# Tuning an antibody against a plasmid stabilization protein

The target, a plasmid stabilization protein from the Bacteroidota/Chlorobiota group: MYSIEVKKSALKELAQITLPYSRKIVEAIDNLATNPRPEGVKKLKGEEAFRIRVADYRIIYTIEDVIKIVEVQRIRHRKDAYKG

The starting antibody Fv, with heavy-chain and light-chain variable domains: VH: QVQLVQSGAEVKKPGSSVKVSCKASGGDFDEAAIGWVRQAPGQGLEWVGSVIFLIGFPNYARKFQGRVTITADKSSNIAYMELTSLRFEDTAVYYCARGRSGGGFTIMEWLASSLAVWGQGTTVTVSS VL: QSALTQPPSASGSPGQSVTISCTGTYNNIGKYNSVSWYQQHAGKVPKLMIFEVSKRPSGVPDRFSGSKSGNTASLTVSGLQAEDEADYYCSSYDSALKTGVFGGGTKLTVL

Computed backbone of the complex, before any changes:
């Protein structure tokens, strides 16, 4: 089982997202603990990171398989997912 | 030192509501989970619900769903628990408590994390 | 309707060891390492004694230890002292209920 870590900047992004989407995003993030590479995951080019989709949101995260850590880097709306 | 100070005792009639406050001080509470636990006279501990200040959405025990509202005011570091449609069996001491900061766990486990710092408790008595 | 089952009482003499069990299901103790134990003296607020199955907060003596096997967590209090007389509660996250749950509590008596 992988440990979930969330960057403080990603927590702040999550704080701006209202129910019910914030809860759906939390559930999707927590599911990465048992399956860090779920169906539909995409590896991002130019960055050692992965992306999953929840409604119009994209969750960008890294996987450290040796120490079994998933770290959520950012949570972006579909229009802004690949910026900054 | 992290401290939690709760509002004072309440005597309420059946069918009314109570709102208990929990002022957090002595630390950074952005990433804190605040849990609400009650204890009826002579009984054990019972989970009511929780909230993470930064994220702002609550999680409620099923028994209280529809009657409880848990909120957090980030600017003042005050968490609130409001229980409506009070019954005689809601007579209890209501505690707020701060969970350990998350790291290496799921977010839902963080919401239900180990309660390291406890408020003094607020006695709510429901009587006619 | 406690999701976690504890014996209602336990006892031991000063200097002995006592183990308190906390039995749940796969959906709580079996699946998660979020098991905690709380001590509560009469008329006092609860105090966290063990978190994450076996870890002690700063200031908790090492004679308090925790473990789990399968769906059962255990608190062992060794070298019993009079001040250990209290109620003890286990807790865990429960994935079916999507919330924390407590055991029913164990009254520990030091003889």
């Amino acid at each position: 089982m992988y440990s979930i870590e969330v960057k403080k900047s990603a927590l702040k992004e999550l704080a701006q997202i209202t129910l019910p989407y914030s809860r759906k995003i939390v559930e999707a993030i927590d599911n990465l603990a048992t399956n860090p590479r779920p169906e539909g995951v995409k590896k991002l080019k130019g960055e050692e990171a992965f992306r999953i989709r929840v409604a119009d949101y994209r969750i960008i995260y890294t996987i450290e398989d040796v120490i079994k850590i998933v770290e959520v880097q950012r949570i972006r709306h579909r229009k802004d997912a690949y910026k900054g | 030192q992290v401290q939690l100070v709760q509002s004072g005792a309440e005597v309420k009639k059946p069918g009314s509501s109570v709102k208990v406050s929990c002022k957090a001080s002595g630390g950074d509470f952005d990433e804190a989970a605040i849990g609400w636990v009650r204890q009826a006279p002579g009984q054990g501990l019972e989970w009511v619900g929780s909230v993470i200040f930064l994220i702002g959405f609550p999680n409620y025990a099923r028994k209280f769903q529809g009657r409880v509202t848990i909120t957090a005011d980030k600017s003042s570091n005050i968490a609130y628990m409001e229980l409506t449609s009070l019954r005689f069996e809601d007579t209890a001491v209501y505690y707020c408590a701060r969970g350990r900061s998350g790291g290496g766990f799921t977010i839902m486990e963080w919401l239900a994390s180990s309660l390291a710092v406890w408020g003094q408790g607020t006695t709510v008595t429901v009587s006619s | 309707q406690s999701a976690l089952t504890q014996p209602p009482s336990a006892s031991g003499s000063p200097g002995q060891s006592v183990t308190i069990s906390c039995t749940g299901t796969y959906n709580n103790i079996g699946k998660y390492n979020s098991v905690s134990w709380y001590q509560q003296h009469a008329g006092k607020v609860p105090k966290l004694m063990i978190f994450e199955v076996s870890k002690r907060p700063s200031g908790v003596p090492d004679r308090f230890s925790g473990s789990k096997s399968g769906n059962t967590a255990s608190l062992t209090v060794s070298g019993l002292q009079a001040e250990d007389e209290a109620d003890y509660y286990c807790s865990s996250y429960d994935s079916a209920l999507k919330t924390g749950v407590f055991g029913g509590g164990t009254k520990l008596t030091v003889l």

The site combines a helical face of the target, including Leu11, Leu14, Arg23, Val26 and Asp30, with the neighboring N-terminal strand. The antibody reaches it mainly through two heavy-chain loops, CDR-H2 and CDR-H3, while CDR-H1 sits near the target's Lys8. Residues are numbered sequentially along each chain, rather than by an antibody scheme.

Nothing here has been measured: every structure and binding outcome is a prediction. Each round makes one or two replacements in the best design so far and is judged against it.

## The CDR-H2 and CDR-H3 loops

Round 1. Where does the variant with heavy-chain F57L and G103S land relative to the starting design?

Prediction: Above it.

Heavy-chain Phe57 lies against the target's Leu19, Ser22 and Arg23. The smaller leucine keeps Arg23 and trades the other two for Val26, a natural hydrophobic partner. Position 103 has no lasting target contact as glycine or serine, though nearby heavy-chain Ile107 picks up the target's Ile4. Neither replacement can take sole credit, and both carry forward.

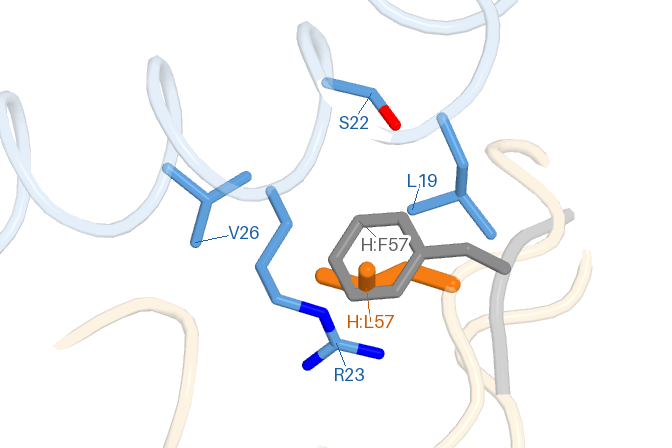
Heavy-chain F57L beside target Leu19, Ser22, Arg23 and Val26, with the old side chain gray, the new one orange and target residues blue. Each close-up shows one of several predicted models, with close polar atoms joined by dashes; only those that persist from model to model count as bonds in the text.

Round 2. Should I prioritize heavy-chain F105I when choosing which binders to make?

Prediction: No, deprioritize it; modelled binding falls sharply.

Heavy-chain Phe105 rests on the target's Met1 and Ser3 and forms a backbone-to-backbone hydrogen bond with Ile4. Isoleucine only grazes Ile4, and heavy-chain Ile107 loses the target's Ile4 and Val6. New contacts with the target's Glu5 and Lys12 do not compensate. A side chain branched so near the backbone may disturb how the loop meets the strand.

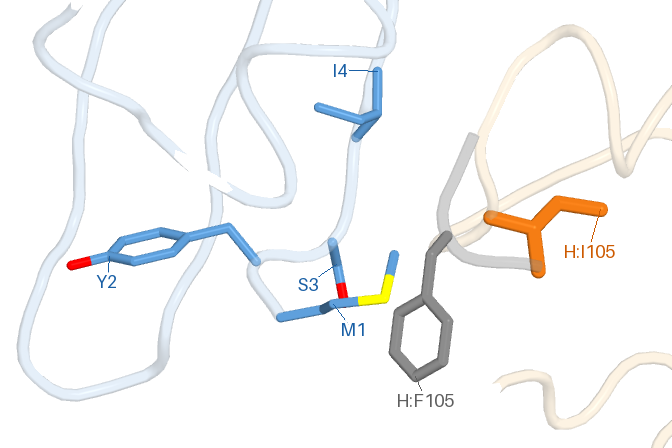
Heavy-chain F105I beside target Met1 through Ile4.

Round 3. If heavy-chain P58R and G104Y were made, would you call the result a stronger or weaker binder?

Prediction: Weaker.

Heavy-chain position 58 keeps its backbone hydrogen bond to the target's Arg23, and Tyr104, like the glycine before it, merely brushes the strand. Meanwhile heavy-chain Leu57 loses its contact with Arg23, and Ile107 its contact with Ile4. Positive charge near Arg23 or extra bulk in CDR-H3 could be responsible.

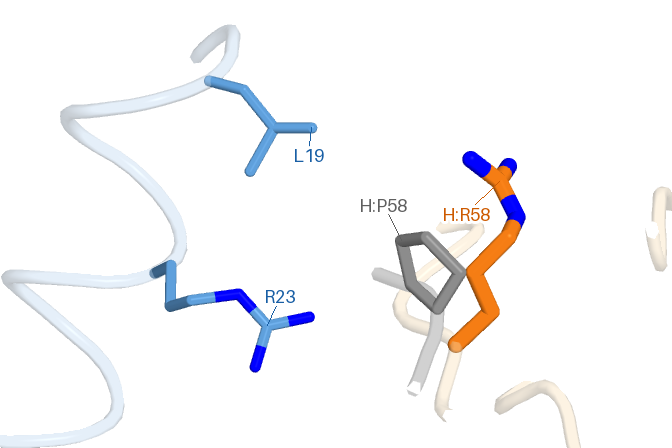
Heavy-chain P58R near target Leu19 and Arg23.

Round 4. Compared with the best design so far, does the version with heavy-chain T106Y and I107F have improved binding?

Prediction: No, computed binding declines steeply.

Heavy-chain Thr106 touches the target's Asp30, and tyrosine adds Met1 and Ala33. Phe107 keeps isoleucine's contacts with Val6, Val26 and Asp30, but exchanges Ile4 and Ile29 for Leu11 and Leu14. Next door, heavy-chain Phe105 loses Met1, Ser3 and its backbone bond to Ile4. The two new rings together seem to pull the loop off the strand, though this round cannot separate their effects.

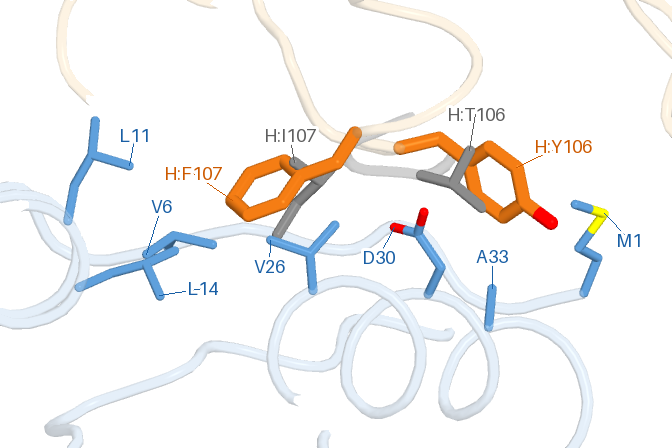
Heavy-chain T106Y and I107F among target Met1, Val6, Leu11, Leu14, Val26, Asp30 and Ala33.

## The rim near the target's Met1 and Arg23

Round 5. Is the light-chain K31G variant a poorer binder than the best design so far?

Prediction: No, it is expected to be a better binder.

Light-chain Lys31, in CDR-L1, leans on the target's Met1, whereas glycine makes no steady contact. Losing a contact does not explain the gain. Perhaps a long, charged side chain is costly to hold beside the target's N-terminus. K31G carries forward.

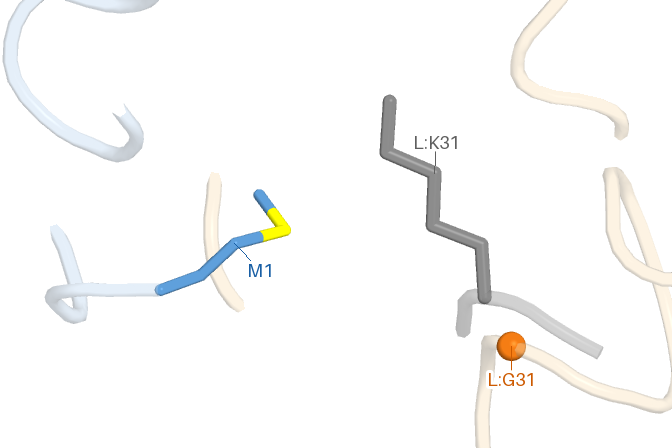
Light-chain K31G beside target Met1.

Round 6. Would heavy-chain P58T be considered an affinity-maturing change?

Prediction: No, modelled affinity stays flat.

Proline and threonine make the same hydrogen bond to the target's Arg23. It comes from the antibody's backbone, which probably explains why the side chain can change at no cost. Proline stays in place.

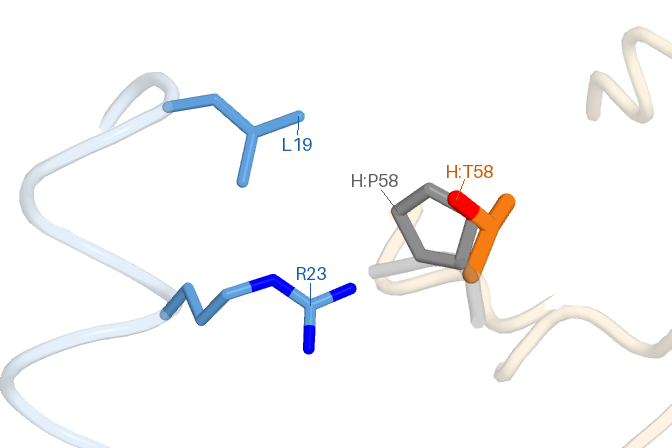
Heavy-chain P58T near target Leu19 and Arg23.

## The N-terminal strand and the helix around Leu11

Round 7. Where does the variant with heavy-chain F105S and T106D land relative to the best design so far?

Prediction: Far below it.

Heavy-chain Ser105 gives up the target's Met1 but preserves the backbone bond to Ile4, while Ile107 loses its hold on Ile4. Heavy-chain Asp106 still touches the target's Asp30, now bringing two negative charges together. Repulsion is a plausible cause, although the serine may contribute.

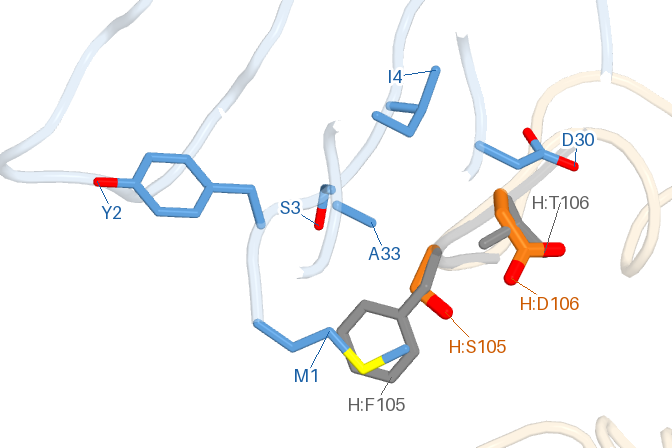
Heavy-chain F105S and T106D near target Met1 through Ile4, Asp30 and Ala33.

Round 8. Should I put heavy-chain L54F high on the list of binders to make?

Prediction: No particular reason; computed binding is about unchanged.

Heavy-chain Leu54 sits against the target's Leu11 and Ala15. Phenylalanine keeps both and reaches Lys12. There appears to be room for a ring but little reward, so leucine stays.

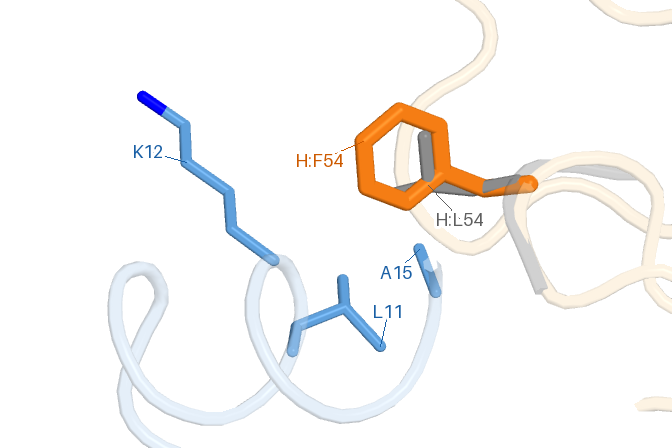
Heavy-chain L54F against target Leu11, Lys12 and Ala15.

Round 9. Would heavy-chain F105N give a stronger or weaker binder?

Prediction: Neither; it is expected to be comparable.

Asparagine loses the packing against the target's Met1, adds a hydrogen bond to Ser3 and keeps the backbone bond to Ile4. Elsewhere, heavy-chain Asp30 gains a salt bridge to the target's Lys8. Set beside F105I, this suggests that pairing with the strand matters more than having a ring. Phe105 is retained.

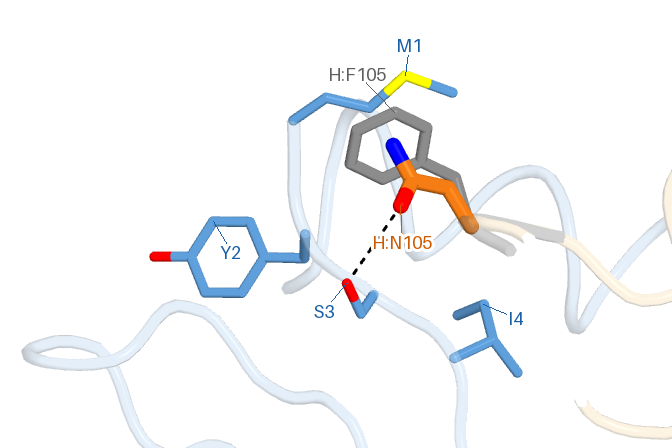
Heavy-chain F105N beside target Met1 through Ile4.

## CDR-H2 along the helices

Round 10. Does the version with heavy-chain I55F and L57Q improve on the binding of the best design so far?

Prediction: No, modelled binding drops a long way.

Heavy-chain Phe55 adds the target's Leu11 to isoleucine's contacts with Leu14 and Ala15. Gln57 leaves Arg23 and Val26, touching Leu19 and hydrogen bonding to Ser22 instead. Heavy-chain Ile107 also loses the target's Ile4. Giving up hydrophobic cover on Val26 may be costly, or the ring at 55 may crowd the helix.

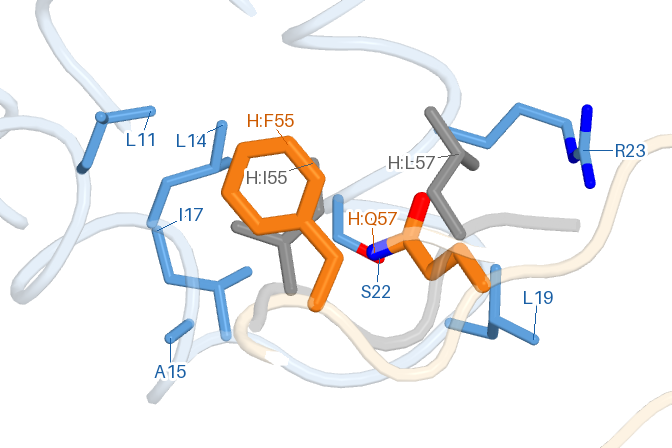
Heavy-chain I55F and L57Q near target Leu11, Leu14, Ala15, Leu19, Ser22 and Arg23.

Round 11. Is the heavy-chain L54M variant a poorer binder than the best design so far?

Prediction: No, it is computed to be roughly equivalent.

Flexible methionine keeps the target's Leu11 and Ala15 and adds Lys12, as phenylalanine does. The salt bridge from heavy-chain Asp30 to the target's Lys8 also appears, again without a net gain. The replacement is not adopted.

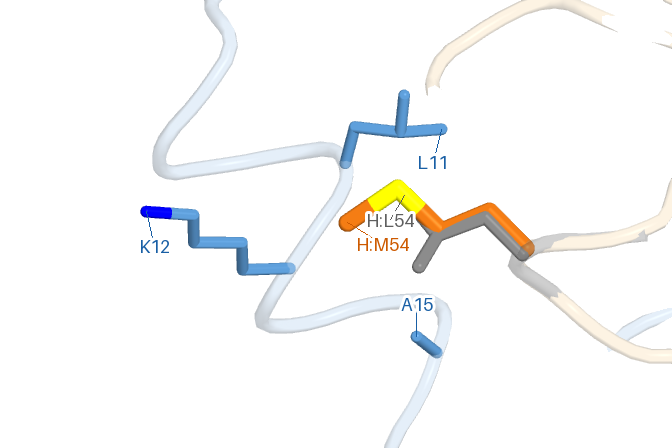
Heavy-chain L54M against target Leu11, Lys12 and Ala15.

Round 12. Would heavy-chain L54I count as affinity maturation?

Prediction: No, expected affinity holds about level.

Isoleucine keeps the target's Leu11 and lets go of Ala15. Every residue tried at heavy-chain position 54 is hydrophobic and touches Leu11, so that shared contact may be all the position needs. Leucine remains.

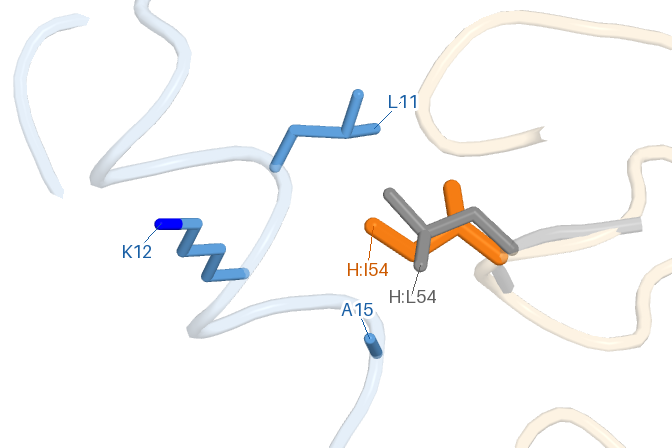
Heavy-chain L54I near target Leu11, Lys12 and Ala15.

Round 13. Where does the variant with heavy-chain L57F and G104A land relative to the best design so far?

Prediction: Below it.

The restored heavy-chain Phe57 keeps the target's Arg23 and Val26 and adds Ser22. Ala104 skims only Ile4, where glycine skims Ser3 too. Heavy-chain Leu54 loses the target's Ala15, and Ile107 loses Ile4. The result fits a preference for leucine at 57, for glycine's flexibility at 104, or both.

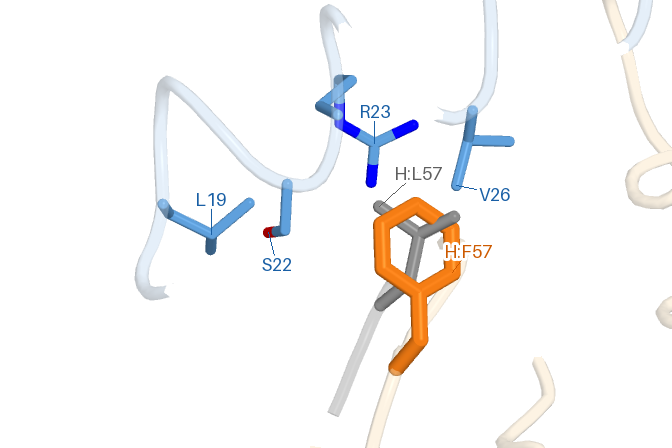
Heavy-chain L57F beside target Leu19, Ser22, Arg23 and Val26.

## The hydrophobic patch and its Arg23 border

Round 14. Should I prioritize heavy-chain I107N?

Prediction: No, deprioritize it; computed binding falls heavily.

Heavy-chain Ile107 nestles among the target's Ile4, Val6, Val26 and Ile29, with a backbone hydrogen bond to Asp30. Asparagine makes only glancing contacts, and the antibody shifts position. Heavy-chain Phe105 loses the target's Met1 and Ile4, and Thr106 loses Asp30. New contacts, including a salt bridge from light-chain Lys98 to the target's Asp30, do not make up for this. A polar amide probably cannot replace a hydrophobic anchor here.

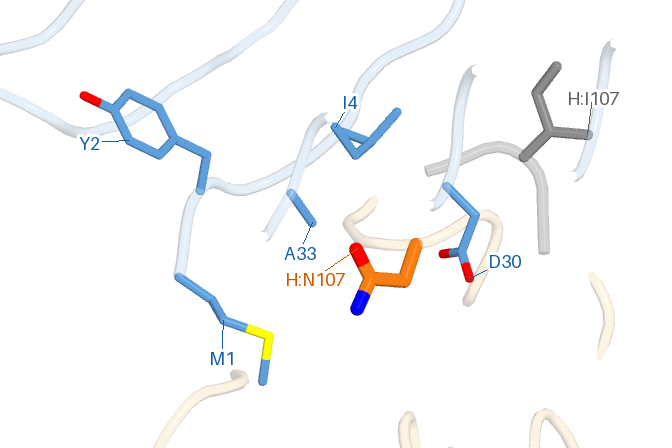
Heavy-chain I107N near target Met1, Tyr2, Ile4, Asp30 and Ala33, with the old binder overlaid on the new pose.

Round 15. If heavy-chain N59I were made, would the binder be stronger or weaker?

Prediction: Much weaker, as modelled.

Both asparagine and isoleucine make only faint contact with the target's Arg23, so the direct contacts do not explain the drop. Heavy-chain Trp110 does lose the target's Leu11, hinting that Asn59 helps support the surrounding loops.

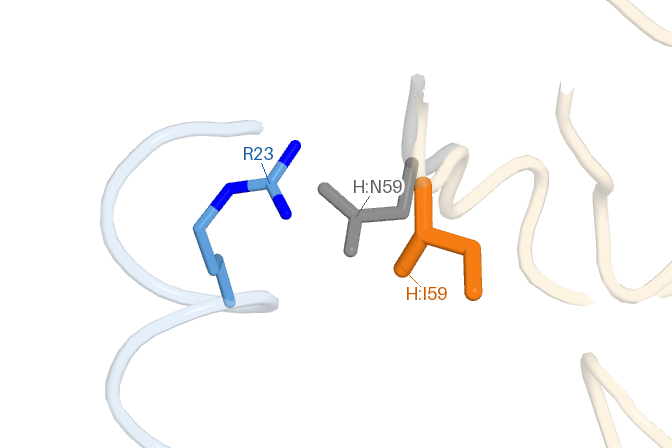
Heavy-chain N59I near target Arg23.

Round 16. Compared with the best design so far, does the version with heavy-chain P58T and I107F have improved binding?

Prediction: Yes, computed binding improves.

Heavy-chain Thr58 keeps the backbone bond to the target's Arg23. Phe107 gives up Ile4, retains Val6, Val26, Ile29 and the backbone bond to Asp30, and adds packing on Leu11, Leu14 and Asp30. Heavy-chain Ser103 and Gly104 gain hydrogen bonds to the target's Glu5, and heavy-chain Asp30 pairs with Lys8. Heavy-chain Leu57 and Phe105 lose their contacts with Arg23 and Met1, respectively.

Because P58T alone is neutral in this same background, the ring is the likely source of the gain, presumably by filling the patch more fully. Unlike in round 4, Phe105 stays paired with the strand, which casts suspicion on that round's Tyr106, alone or beside Phe107. Both replacements carry forward.

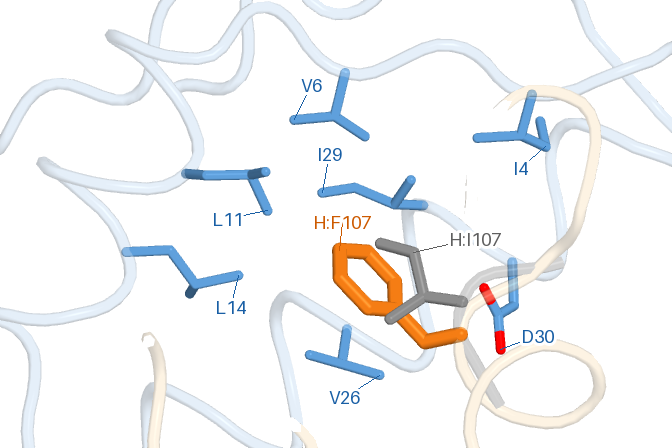
Heavy-chain I107F among target Ile4, Val6, Leu11, Leu14, Val26, Ile29 and Asp30.

## The whole interface

The best design overall comes from round 16 and carries heavy-chain F57L, P58T, G103S and I107F with light-chain K31G. It is predicted to bind far better than the start, with a confidently modelled interface.

Its sequence: VH: QVQLVQSGAEVKKPGSSVKVSCKASGGDFDEAAIGWVRQAPGQGLEWVGSVIFLIGLTNYARKFQGRVTITADKSSNIAYMELTSLRFEDTAVYYCARGRSGSGFTFMEWLASSLAVWGQGTTVTVSS VL: QSALTQPPSASGSPGQSVTISCTGTYNNIGGYNSVSWYQQHAGKVPKLMIFEVSKRPSGVPDRFSGSKSGNTASLTVSGLQAEDEADYYCSSYDSALKTGVFGGGTKLTVL

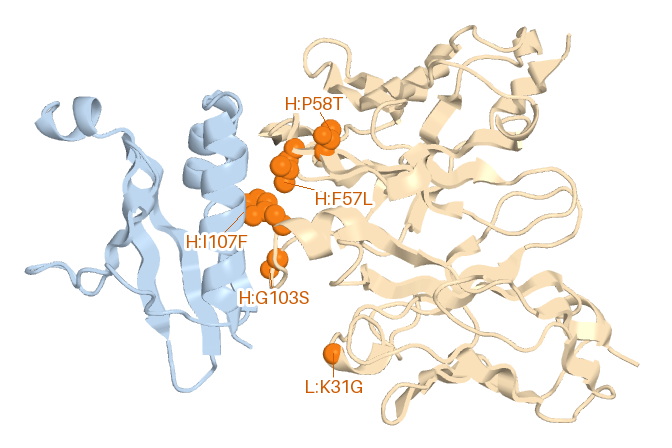
The final complex, with the target pale blue, the antibody pale orange and side chains that differ from the start as orange spheres.

## What this target wants

The predictions favor a hydrophobic anchor at heavy-chain position 107, best filled here by phenylalanine, facing the target's Val6, Leu11, Leu14, Val26 and Ile29. Heavy-chain Leu54, Ile55, Leu57 and Trp110 extend that hydrophobic cover, and position 54 accepts several nonpolar shapes.

Around this core, they favor backbone hydrogen bonds from heavy-chain 104 and 105 to the target's Ile4, from 107 and 108 to Asp30, and from 58 to Arg23. Phenylalanine or asparagine suits 105, and proline or threonine suits 58. At the edges, heavy-chain Ser103 meets the target's Glu5, acidic CDR-H1 residues meet Lys8, and glycine is preferred to lysine at light-chain 31.

The clearest replacements to avoid are heavy-chain I107N, F105I and N59I. With less certainty, since they are only tried in pairs, the predictions also argue for keeping heavy-chain Gly104, Ile55 and Leu57, avoiding arginine at 58, and keeping position 106 small and uncharged beside the target's Asp30.